# Changes to a minibinder against a Baetidae SWIM-type domain-containing protein

The target is a SWIM-type domain-containing protein from Baetidae.

Target sequence: MSGKNVNKQTHATAACDSSSTQMSPRWILSNISKDVLKEVEAIVDEEGELTENAMRALNSVFGSVLERAIAIVEKPDSVCELQSPFGRKLVQVSGTSKGVYTLYPEENYCPCEAFHYFVLGANASELTCKHVLAAWLARILGEATQRTISEEEMTSLLLTLLVSDDSKSVVPNSFEPTAGDKL

Starting binder: NPSITVDEYEIPKSDGTSLIINVITITDKDGERRPVVVFRRYPDGRLEKLAIYSGNMSDEELDRLKEELKRQ

Computed backbone of the complex, before any changes:
Amino acid sequence: MSGKNVNKQTHATAACDSSSTQMSPRWILSNISKDVLKEVEAIVDEEGELTENAMRALNSVFGSVLERAIAIVEKPDSVCELQSPFGRKLVQVSGTSKGVYTLYPEENYCPCEAFHYFVLGANASELTCKHVLAAWLARILGEATQRTISEEEMTSLLLTLLVSDDSKSVVPNSFEPTAGDKL
Amino acid sequence: NPSITVDEYEIPKSDGTSLIINVITITDKDGERRPVVVFRRYPDGRLEKLAIYSGNMSDEELDRLKEELKRQ
Repeated sequence: MSGKNVNKQTHATAACDSSSTQMSPRWILSNISKDVLKEVEAIVDEEGELTENAMRALNSVFGSVLERAIAIVEKPDSVCELQSPFGRKLVQVSGTSKGVYTLYPEENYCPCEAFHYFVLGANASELTCKHVLAAWLARILGEATQRTISEEEMTSLLLTLLVSDDSKSVVPNSFEPTAGDKL
Repeated sequence: NPSITVDEYEIPKSDGTSLIINVITITDKDGERRPVVVFRRYPDGRLEKLAIYSGNMSDEELDRLKEELKRQ
């Protein structure tokens, strides 16, 4: 029984890739991205830098989102890792002068429009947005600014994040065309 | 020792687009995986992902994929 059986080939080439996954391409790409992210982090830990091959692998998975994430990281202080005395942690990412986004560390979520349109939407086409990827990249490269903030300020940021999330869920602005199609 | 490499194969098409096959080889303590991503590059530089293979594609299977994409 060959894994190259015609029936398997006619069903999204499952036989030729040894994958029994008839799942959507986005699901398969997400598994690949986890492997790529893990190995790139290990390579940076060992080599002290992004190698050319690591960059090419990230580009294969994330495409233009990677280019935009690199542009963010290259700006000084654009990615700030925030800590409070009780050990709570957040990340803030600045894109433009108007776009400062607060993220949970190590989670694939951002309150930005691109994340809601292209990652969470019914026709999701991307694994993440430039802000999440920039936060990850800055962390593994040691390029994030470290800041200690008070517990009161940390609580205020967490409340702002929850209100922003509720606002997008409650207000019917899903027809907003400003997302463009760029990440 | 972690290792990642990317081998890219480009198949130009008569309409000015290209089909790109990126073979990503990942080697670590858990073994070797070789996912393959296929996408179309448009003349304006836009990329459209077309197919994803989760791994374990043999050299023979990769050669068959290349030949099939050349015929499209």

All structures and binding outcomes described here are computed predictions rather than experimental measurements.

## 1. N56S

The first mutant shortens Asn56, a binder loop residue with no lasting hold on the target. The change is predicted to be neutral, and the starting design remains the parent sequence. Ser56 finds no partner either. The binder shifts, its Ile4 leaving target Val36 and its Thr5 leaving target Asn53, apparently at little cost.

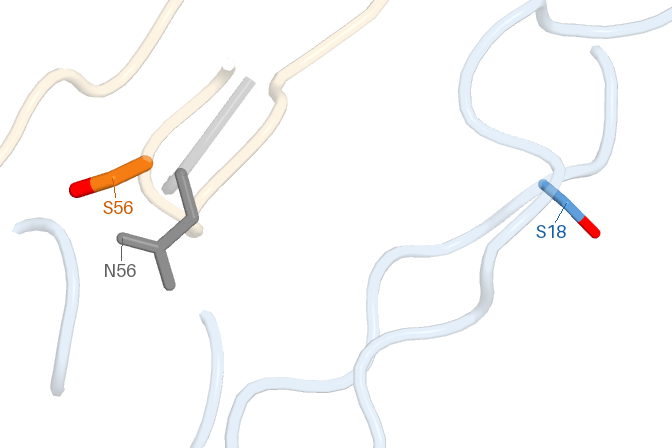
N56S near target Ser18, with the old side chain in gray, the new one in orange and target residues in blue. Throughout, dashed lines are the polar contacts of just the one model drawn; the description keeps to bonds found in a majority of the models.

## 2. I52M

Ile52, on the binder's fourth strand, rests against target Pro25, Ile28 and Leu29. With methionine here, predicted binding is far stronger, and this mutant becomes the parent sequence. Met52 lies against target Ile32 instead. As the binder resettles, its Ile26 gains target Val36, while its Ile4 trades Val36 for target Asn53. A flexible, unbranched side chain probably fits this hydrophobic surface in a way that β-branched isoleucine cannot.

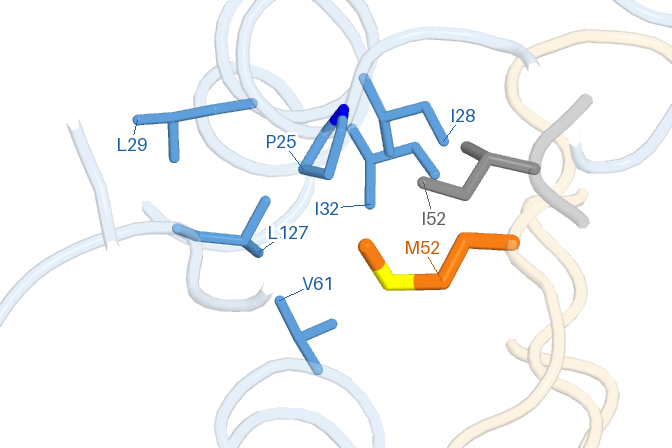
I52M among target Pro25, Ile28, Leu29, Ile32 and Val61.

## 3. I24E

This change puts a carboxylate on the second strand, where binder Ile24 touches target Ala57. The mutant is a much poorer predicted binder and is set aside. No reliable bound arrangement emerges, so there are no new contacts to read. Burying a charge against an alanine methyl group would cost hydration and offer nothing in return, which is the likely trouble.

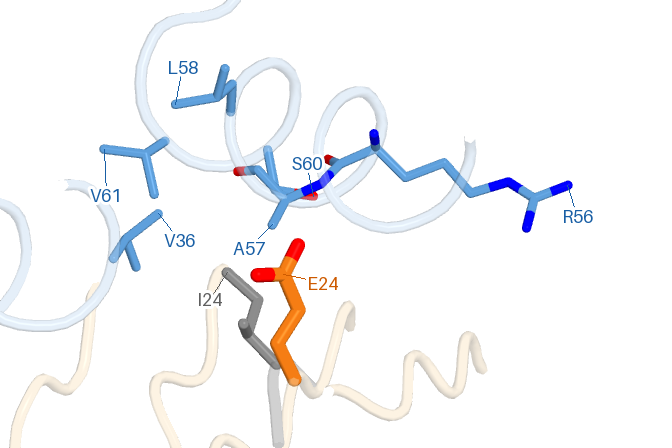
I24E laid onto the parent's pose, near target Val36, Ala57, Ser60 and Val61.

## 4. I26L

Further along that strand, binder Ile26 sits against Asp35, Val36 and Glu39 of a target helix. Leucine is predicted to be beneficial, and it joins Met52 in the parent sequence. It keeps the same partners, but the binder moves: its Thr27 backbone now hydrogen-bonds to target Glu39, and its Ile4 exchanges target Ala57 for Val40. Moving the branch point one carbon outward may let the strand settle more comfortably against the helix.

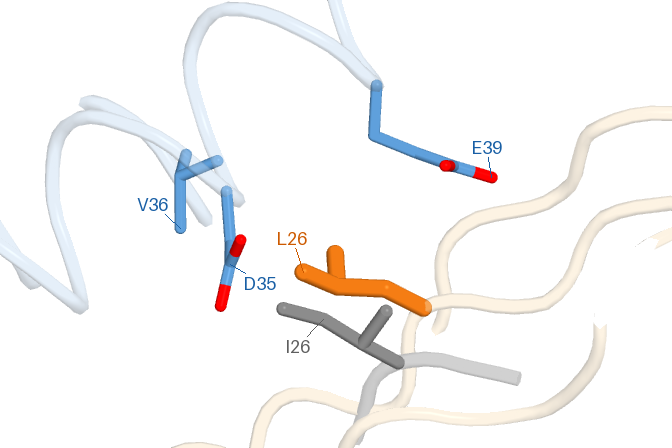
I26L against target Asp35, Val36 and Glu39.

## 5. E61K

Glu61 lies in the binder's helix and has no regular contact with the target. Reversing its charge is expected to hurt badly, so the glutamate stays. The mutant cannot be placed on the target with confidence. Direct contacts offer no explanation, though altered electrostatics within the binder are a possibility.

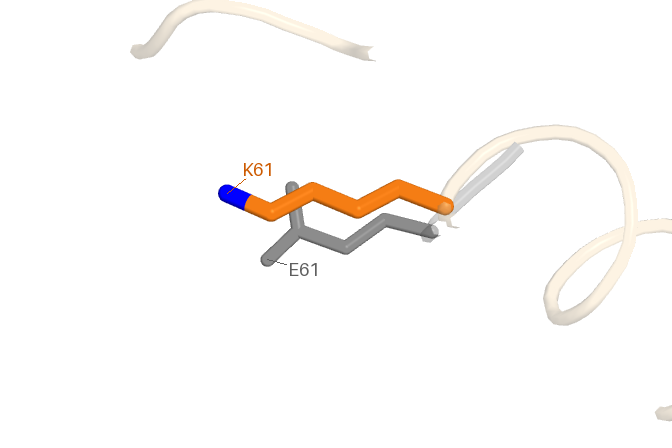
E61K laid onto the parent's pose, with no target residue close enough to draw.

## 6. M52V

By now binder Met52 touches target Leu29, Ile32 and Val61. Replacing it with valine makes predicted binding weaker, and methionine is retained. Val52 holds on to Leu29 and Ile32 but loses Val61, presumably because it is too short to span the whole patch.

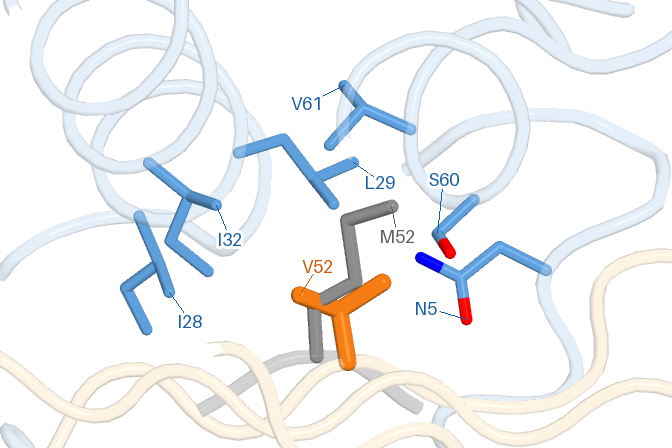
M52V beside target Leu29, Ile32 and Val61.

## 7. L65N

Leu65 is another residue of the binder's helix without a consistent target partner. Asparagine here is predicted to be strongly deleterious and is not kept. Asn65 makes no steady contact either, yet the binder shifts: the backbones of its Ser3 and Thr27 lose their hydrogen bonds to target Glu39, and its Pro35 leaves target Ile32. The leucine may help pack the binder's own core, supporting the strands that face the target.

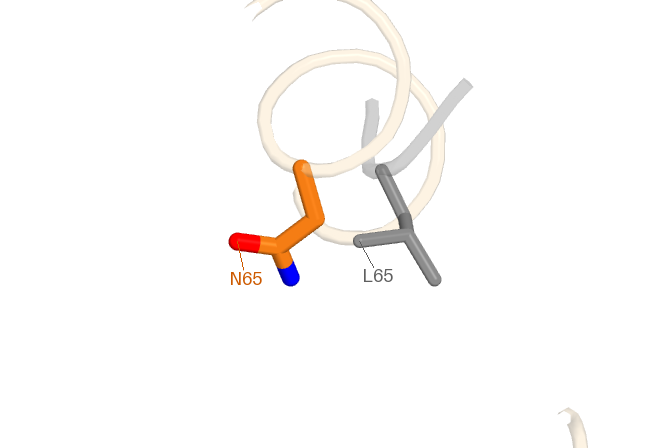
L65N with the parent laid onto the mutant's pose, and no target residue within drawing range.

## 8. Y53K

Binder Tyr53, on the fourth strand, only grazes target Ile32. The lysine mutant is a far poorer predicted binder, leaving the parent sequence unchanged. Lys53 grazes the same residue, and binder Asn22 even comes to rest against target Ser60, so the contacts do not account for the drop. Perhaps the aromatic ring steadies the sheet next to Met52.

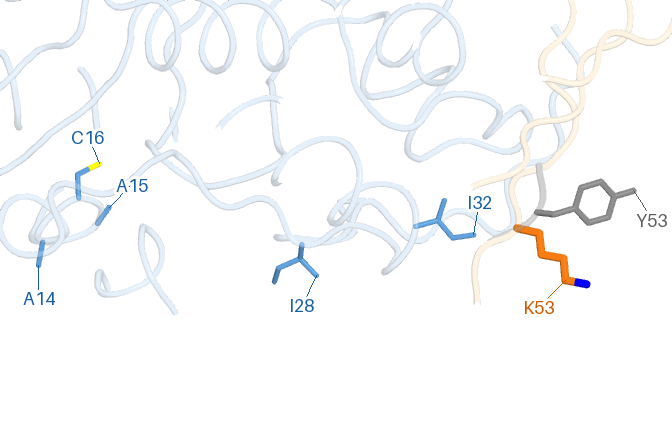
Y53K near target Ile28 and Ile32.

## 9. E8L

On the first strand, binder Glu8 just brushes target Arg56. Leucine in its place is expected to hurt, and the change is dropped. Leu8 has no persistent target contact. The glutamate may offer a loose electrostatic attraction to the arginine, which a hydrocarbon side chain cannot supply.

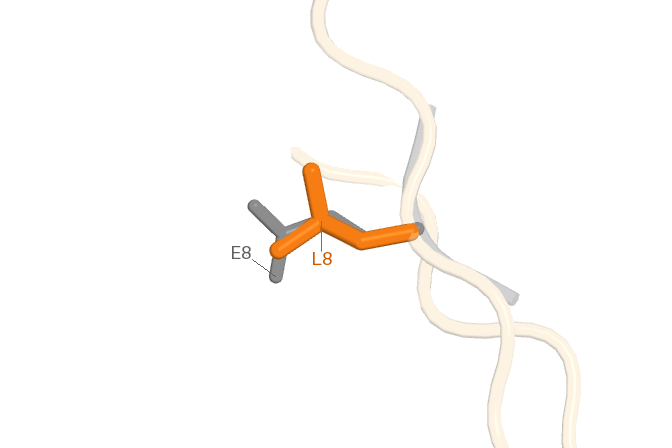
E8L with the parent laid onto the mutant's pose, and no target residue near enough to show.

## 10. V6Y

Binder Val6 lies against target Arg56 and Ala57 and makes a backbone hydrogen bond with Arg56. With tyrosine, predicted binding is about the same, so valine remains. Tyr6 still leans on Arg56, but the hydrogen bond and the Ala57 contact are gone, while binder Asn22 moves against target Ser60. The broad ring and that added contact may make up for the losses.

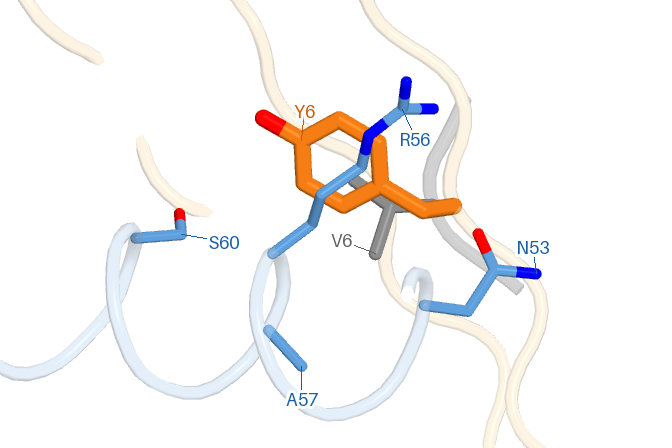
V6Y beside target Asn53, Arg56, Ala57 and Ser60.

## 11. M52Y

This mutant sets an aromatic ring where binder Met52 meets target Leu29, Ile32 and Val61. Predicted binding is much weaker, and Met52 stays. Tyr52 touches target Ile28 and Ile32 but neither Leu29 nor Val61. Binder Ile4 and Asn22 pick up contacts, while the backbone of binder Thr27 loses its hydrogen bond to target Glu39. The rigid ring probably cannot follow the surface as methionine does, and pushes the sheet out of position.

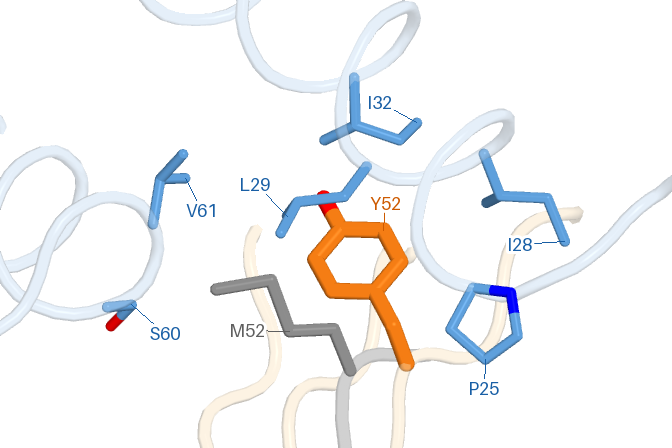
M52Y among target Ile28, Leu29, Ile32 and Val61.

## 12. P35F

Pro35, on the binder's third strand, contacts target Ile32. Phenylalanine here is predicted to be neutral and is not carried forward. The ring keeps Ile32 and reaches target Asp35, and binder Arg33 forms a salt bridge with target Glu39. There seems to be room for a large side chain, but these extra contacts bring no net predicted gain.

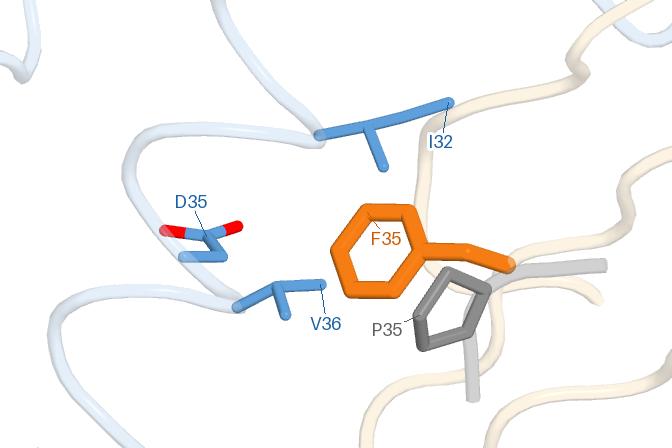
P35F against target Ile32, Asp35 and Val36.

## 13. M52I

Here the starting isoleucine returns, now alongside Leu26, in place of the binder methionine that touches target Leu29, Ile32 and Val61. The result is a poorer predicted binder, so methionine is kept. Like valine, Ile52 contacts Leu29 and Ile32 and misses Val61. The shared pattern suggests that β-branched side chains lack the reach this site favors.

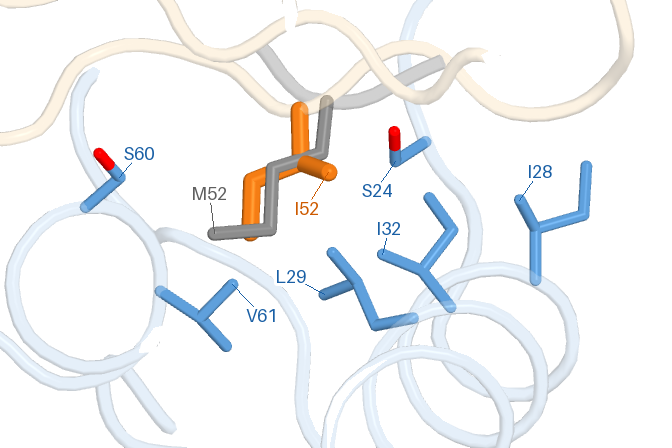
M52I beside target Leu29, Ile32 and Val61.

## 14. P35V/K49R

Two binder residues change together: Pro35, which touches target Ile32, and Lys49 on the fourth strand, which hydrogen-bonds to the backbone of target Val61. Predicted binding is stronger, and both changes enter the parent sequence.

Val35 contacts target Val36 rather than Ile32. Arg49 preserves the bond to Val61, lies against target Trp27 and forms a salt bridge with target Glu126, while binder Arg33 settles onto target Asp35. Arginine's flat, charged guanidinium group suits both an aromatic ring and a carboxylate, and valine suits a β-strand better than proline does. Either could contribute, and neither is tested alone.

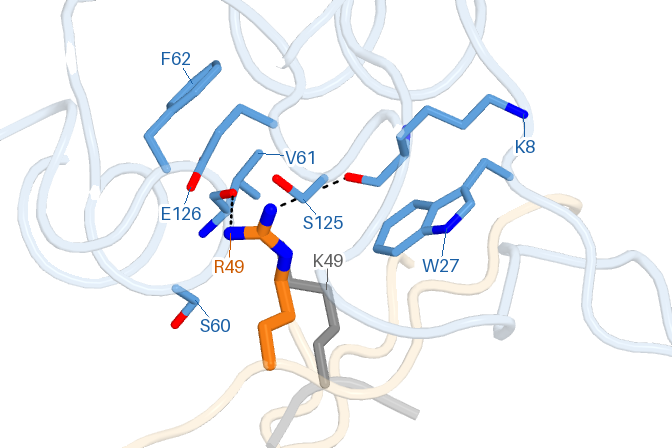
K49R, from the P35V/K49R mutant, with target Trp27, Val61 and Glu126.

## 15. N22D

Asn22, on the binder's second strand, hydrogen-bonds to target Ser60. Aspartate is expected neither to help nor to hurt, and the parent sequence stands. Asp22 keeps the bond and also rests against the serine, while binder Ser54 comes up against target Ile32. Both amide and carboxylate can accept a hydrogen bond from a hydroxyl, which probably makes them interchangeable here.

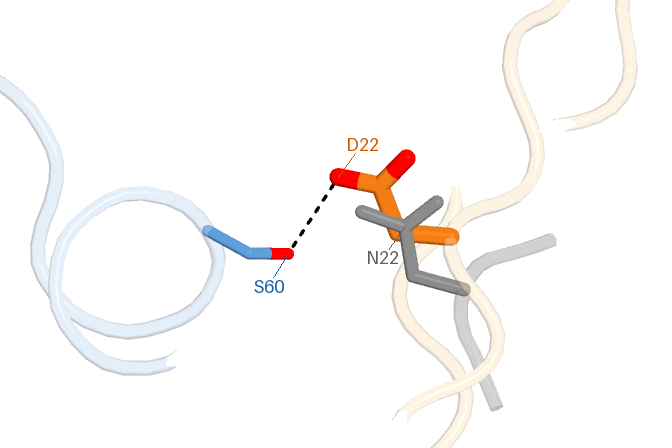
N22D next to target Ser60.

## 16. S54G/S58T

Both changes fall in the loop before the binder's helix, where Ser54 skims target Asn31 and Ile32 and Ser58 has no stable target contact. Predicted binding is essentially unchanged, and neither is adopted. Gly54 skims only Ile32, Thr58 remains unengaged, and binder Val35 gains Ile32. This loop appears to contribute little directly.

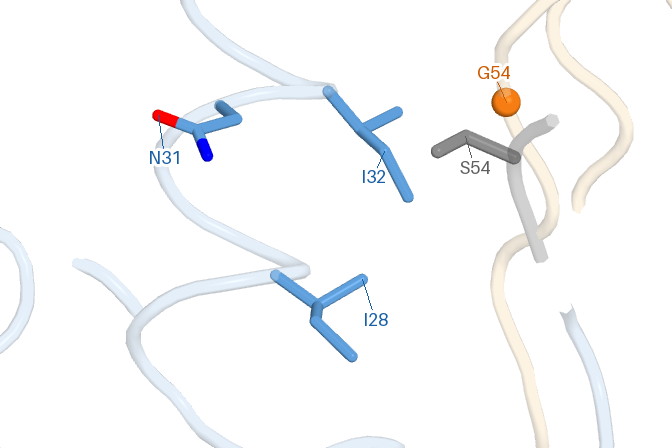
S54G, from the S54G/S58T mutant, near target Ile28, Asn31 and Ile32.

## 17. F39H

Binder Phe39, on the third strand, lies against target Ser60. The histidine mutant is an equally good predicted binder, near enough, and phenylalanine stays. His39 keeps that contact and adds a hydrogen bond to the serine's backbone, while binder Asn22 and Val35 gain packing with target Ser60 and Ile32, respectively. The new bond may only repay the cost of stripping water from a more polar ring.

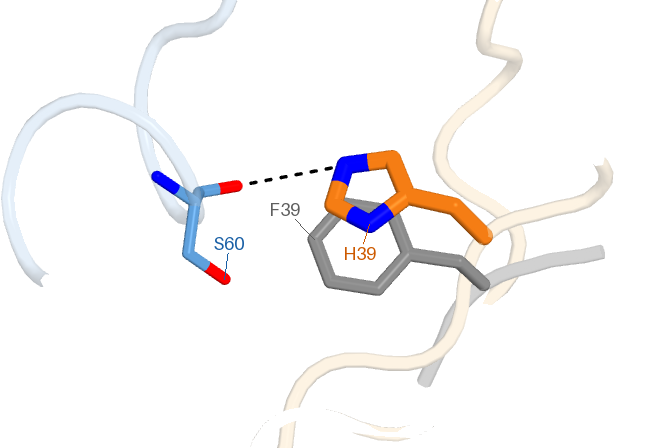
F39H against target Ser60.

## 18. T27H

Thr27, on the binder's second strand, hydrogen-bonds to target Glu39 through its backbone. Histidine here is predicted to be deleterious and is not kept. The bond survives, and binder Ile4 and Ser54 gain target Ala57 and Ile32, respectively, so the contacts leave the result unexplained. Threonine's strong preference for β-strands may be what is lost.

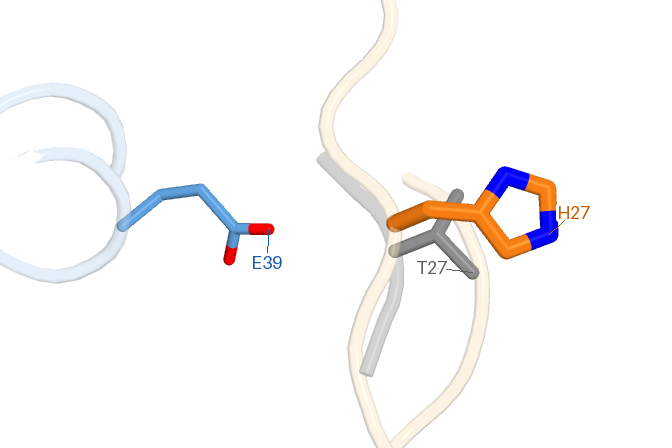
T27H beside target Glu39.

## What the predictions favor

The best design is mutant 14, which carries I26L/P35V/K49R/I52M. It is a far better predicted binder than the starting design, and its interface is modelled with confidence.

Final binder: NPSITVDEYEIPKSDGTSLIINVITLTDKDGERRVVVVFRRYPDGRLERLAMYSGNMSDEELDRLKEELKRQ

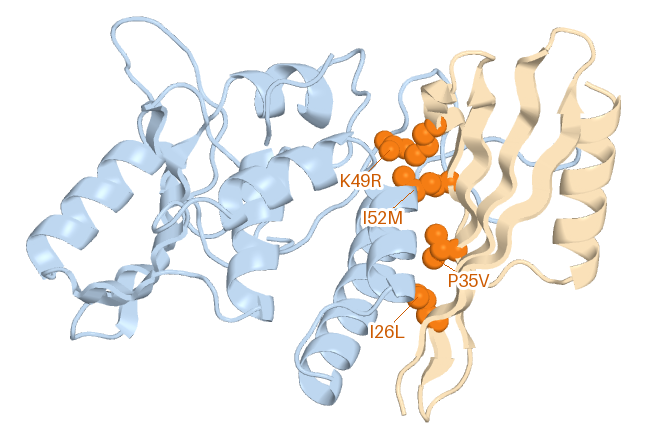
The final complex, with the target in pale blue, the binder in pale orange and the side chains that differ from the start as orange spheres.

The predictions favor a sheet that lays nonpolar side chains across the target's helices. Binder position 52 prefers flexible methionine, which in the final design touches target Trp27, Ile32 and Val61. Leucine does better than isoleucine at 26, against target Asp35, Val36 and Glu39, and binder Ile24 covers target Ala57. Binder Pro2 and Ile4, neither varied here, extend the interface to target Ile43.

Polar contacts surround this patch. Target Glu39 bonds to the backbones of binder Ser3 and Thr27, and target Asp35 pairs with binder Arg33. Arginine at binder position 49, reaching target Trp27, Val61 and Glu126, is favored together with valine at 35. There is more latitude near target Arg56 and Ser60, where the binder tolerates valine or tyrosine at 6, asparagine or aspartate at 22, and phenylalanine or histidine at 39.

The predictions argue against glutamate at binder position 24 and against β-branched residues or tyrosine at 52. They also favor keeping binder Glu8, Thr27, Tyr53, Glu61 and Leu65: these side chains touch the target little or not at all, yet the replacement tried at each weakens predicted binding.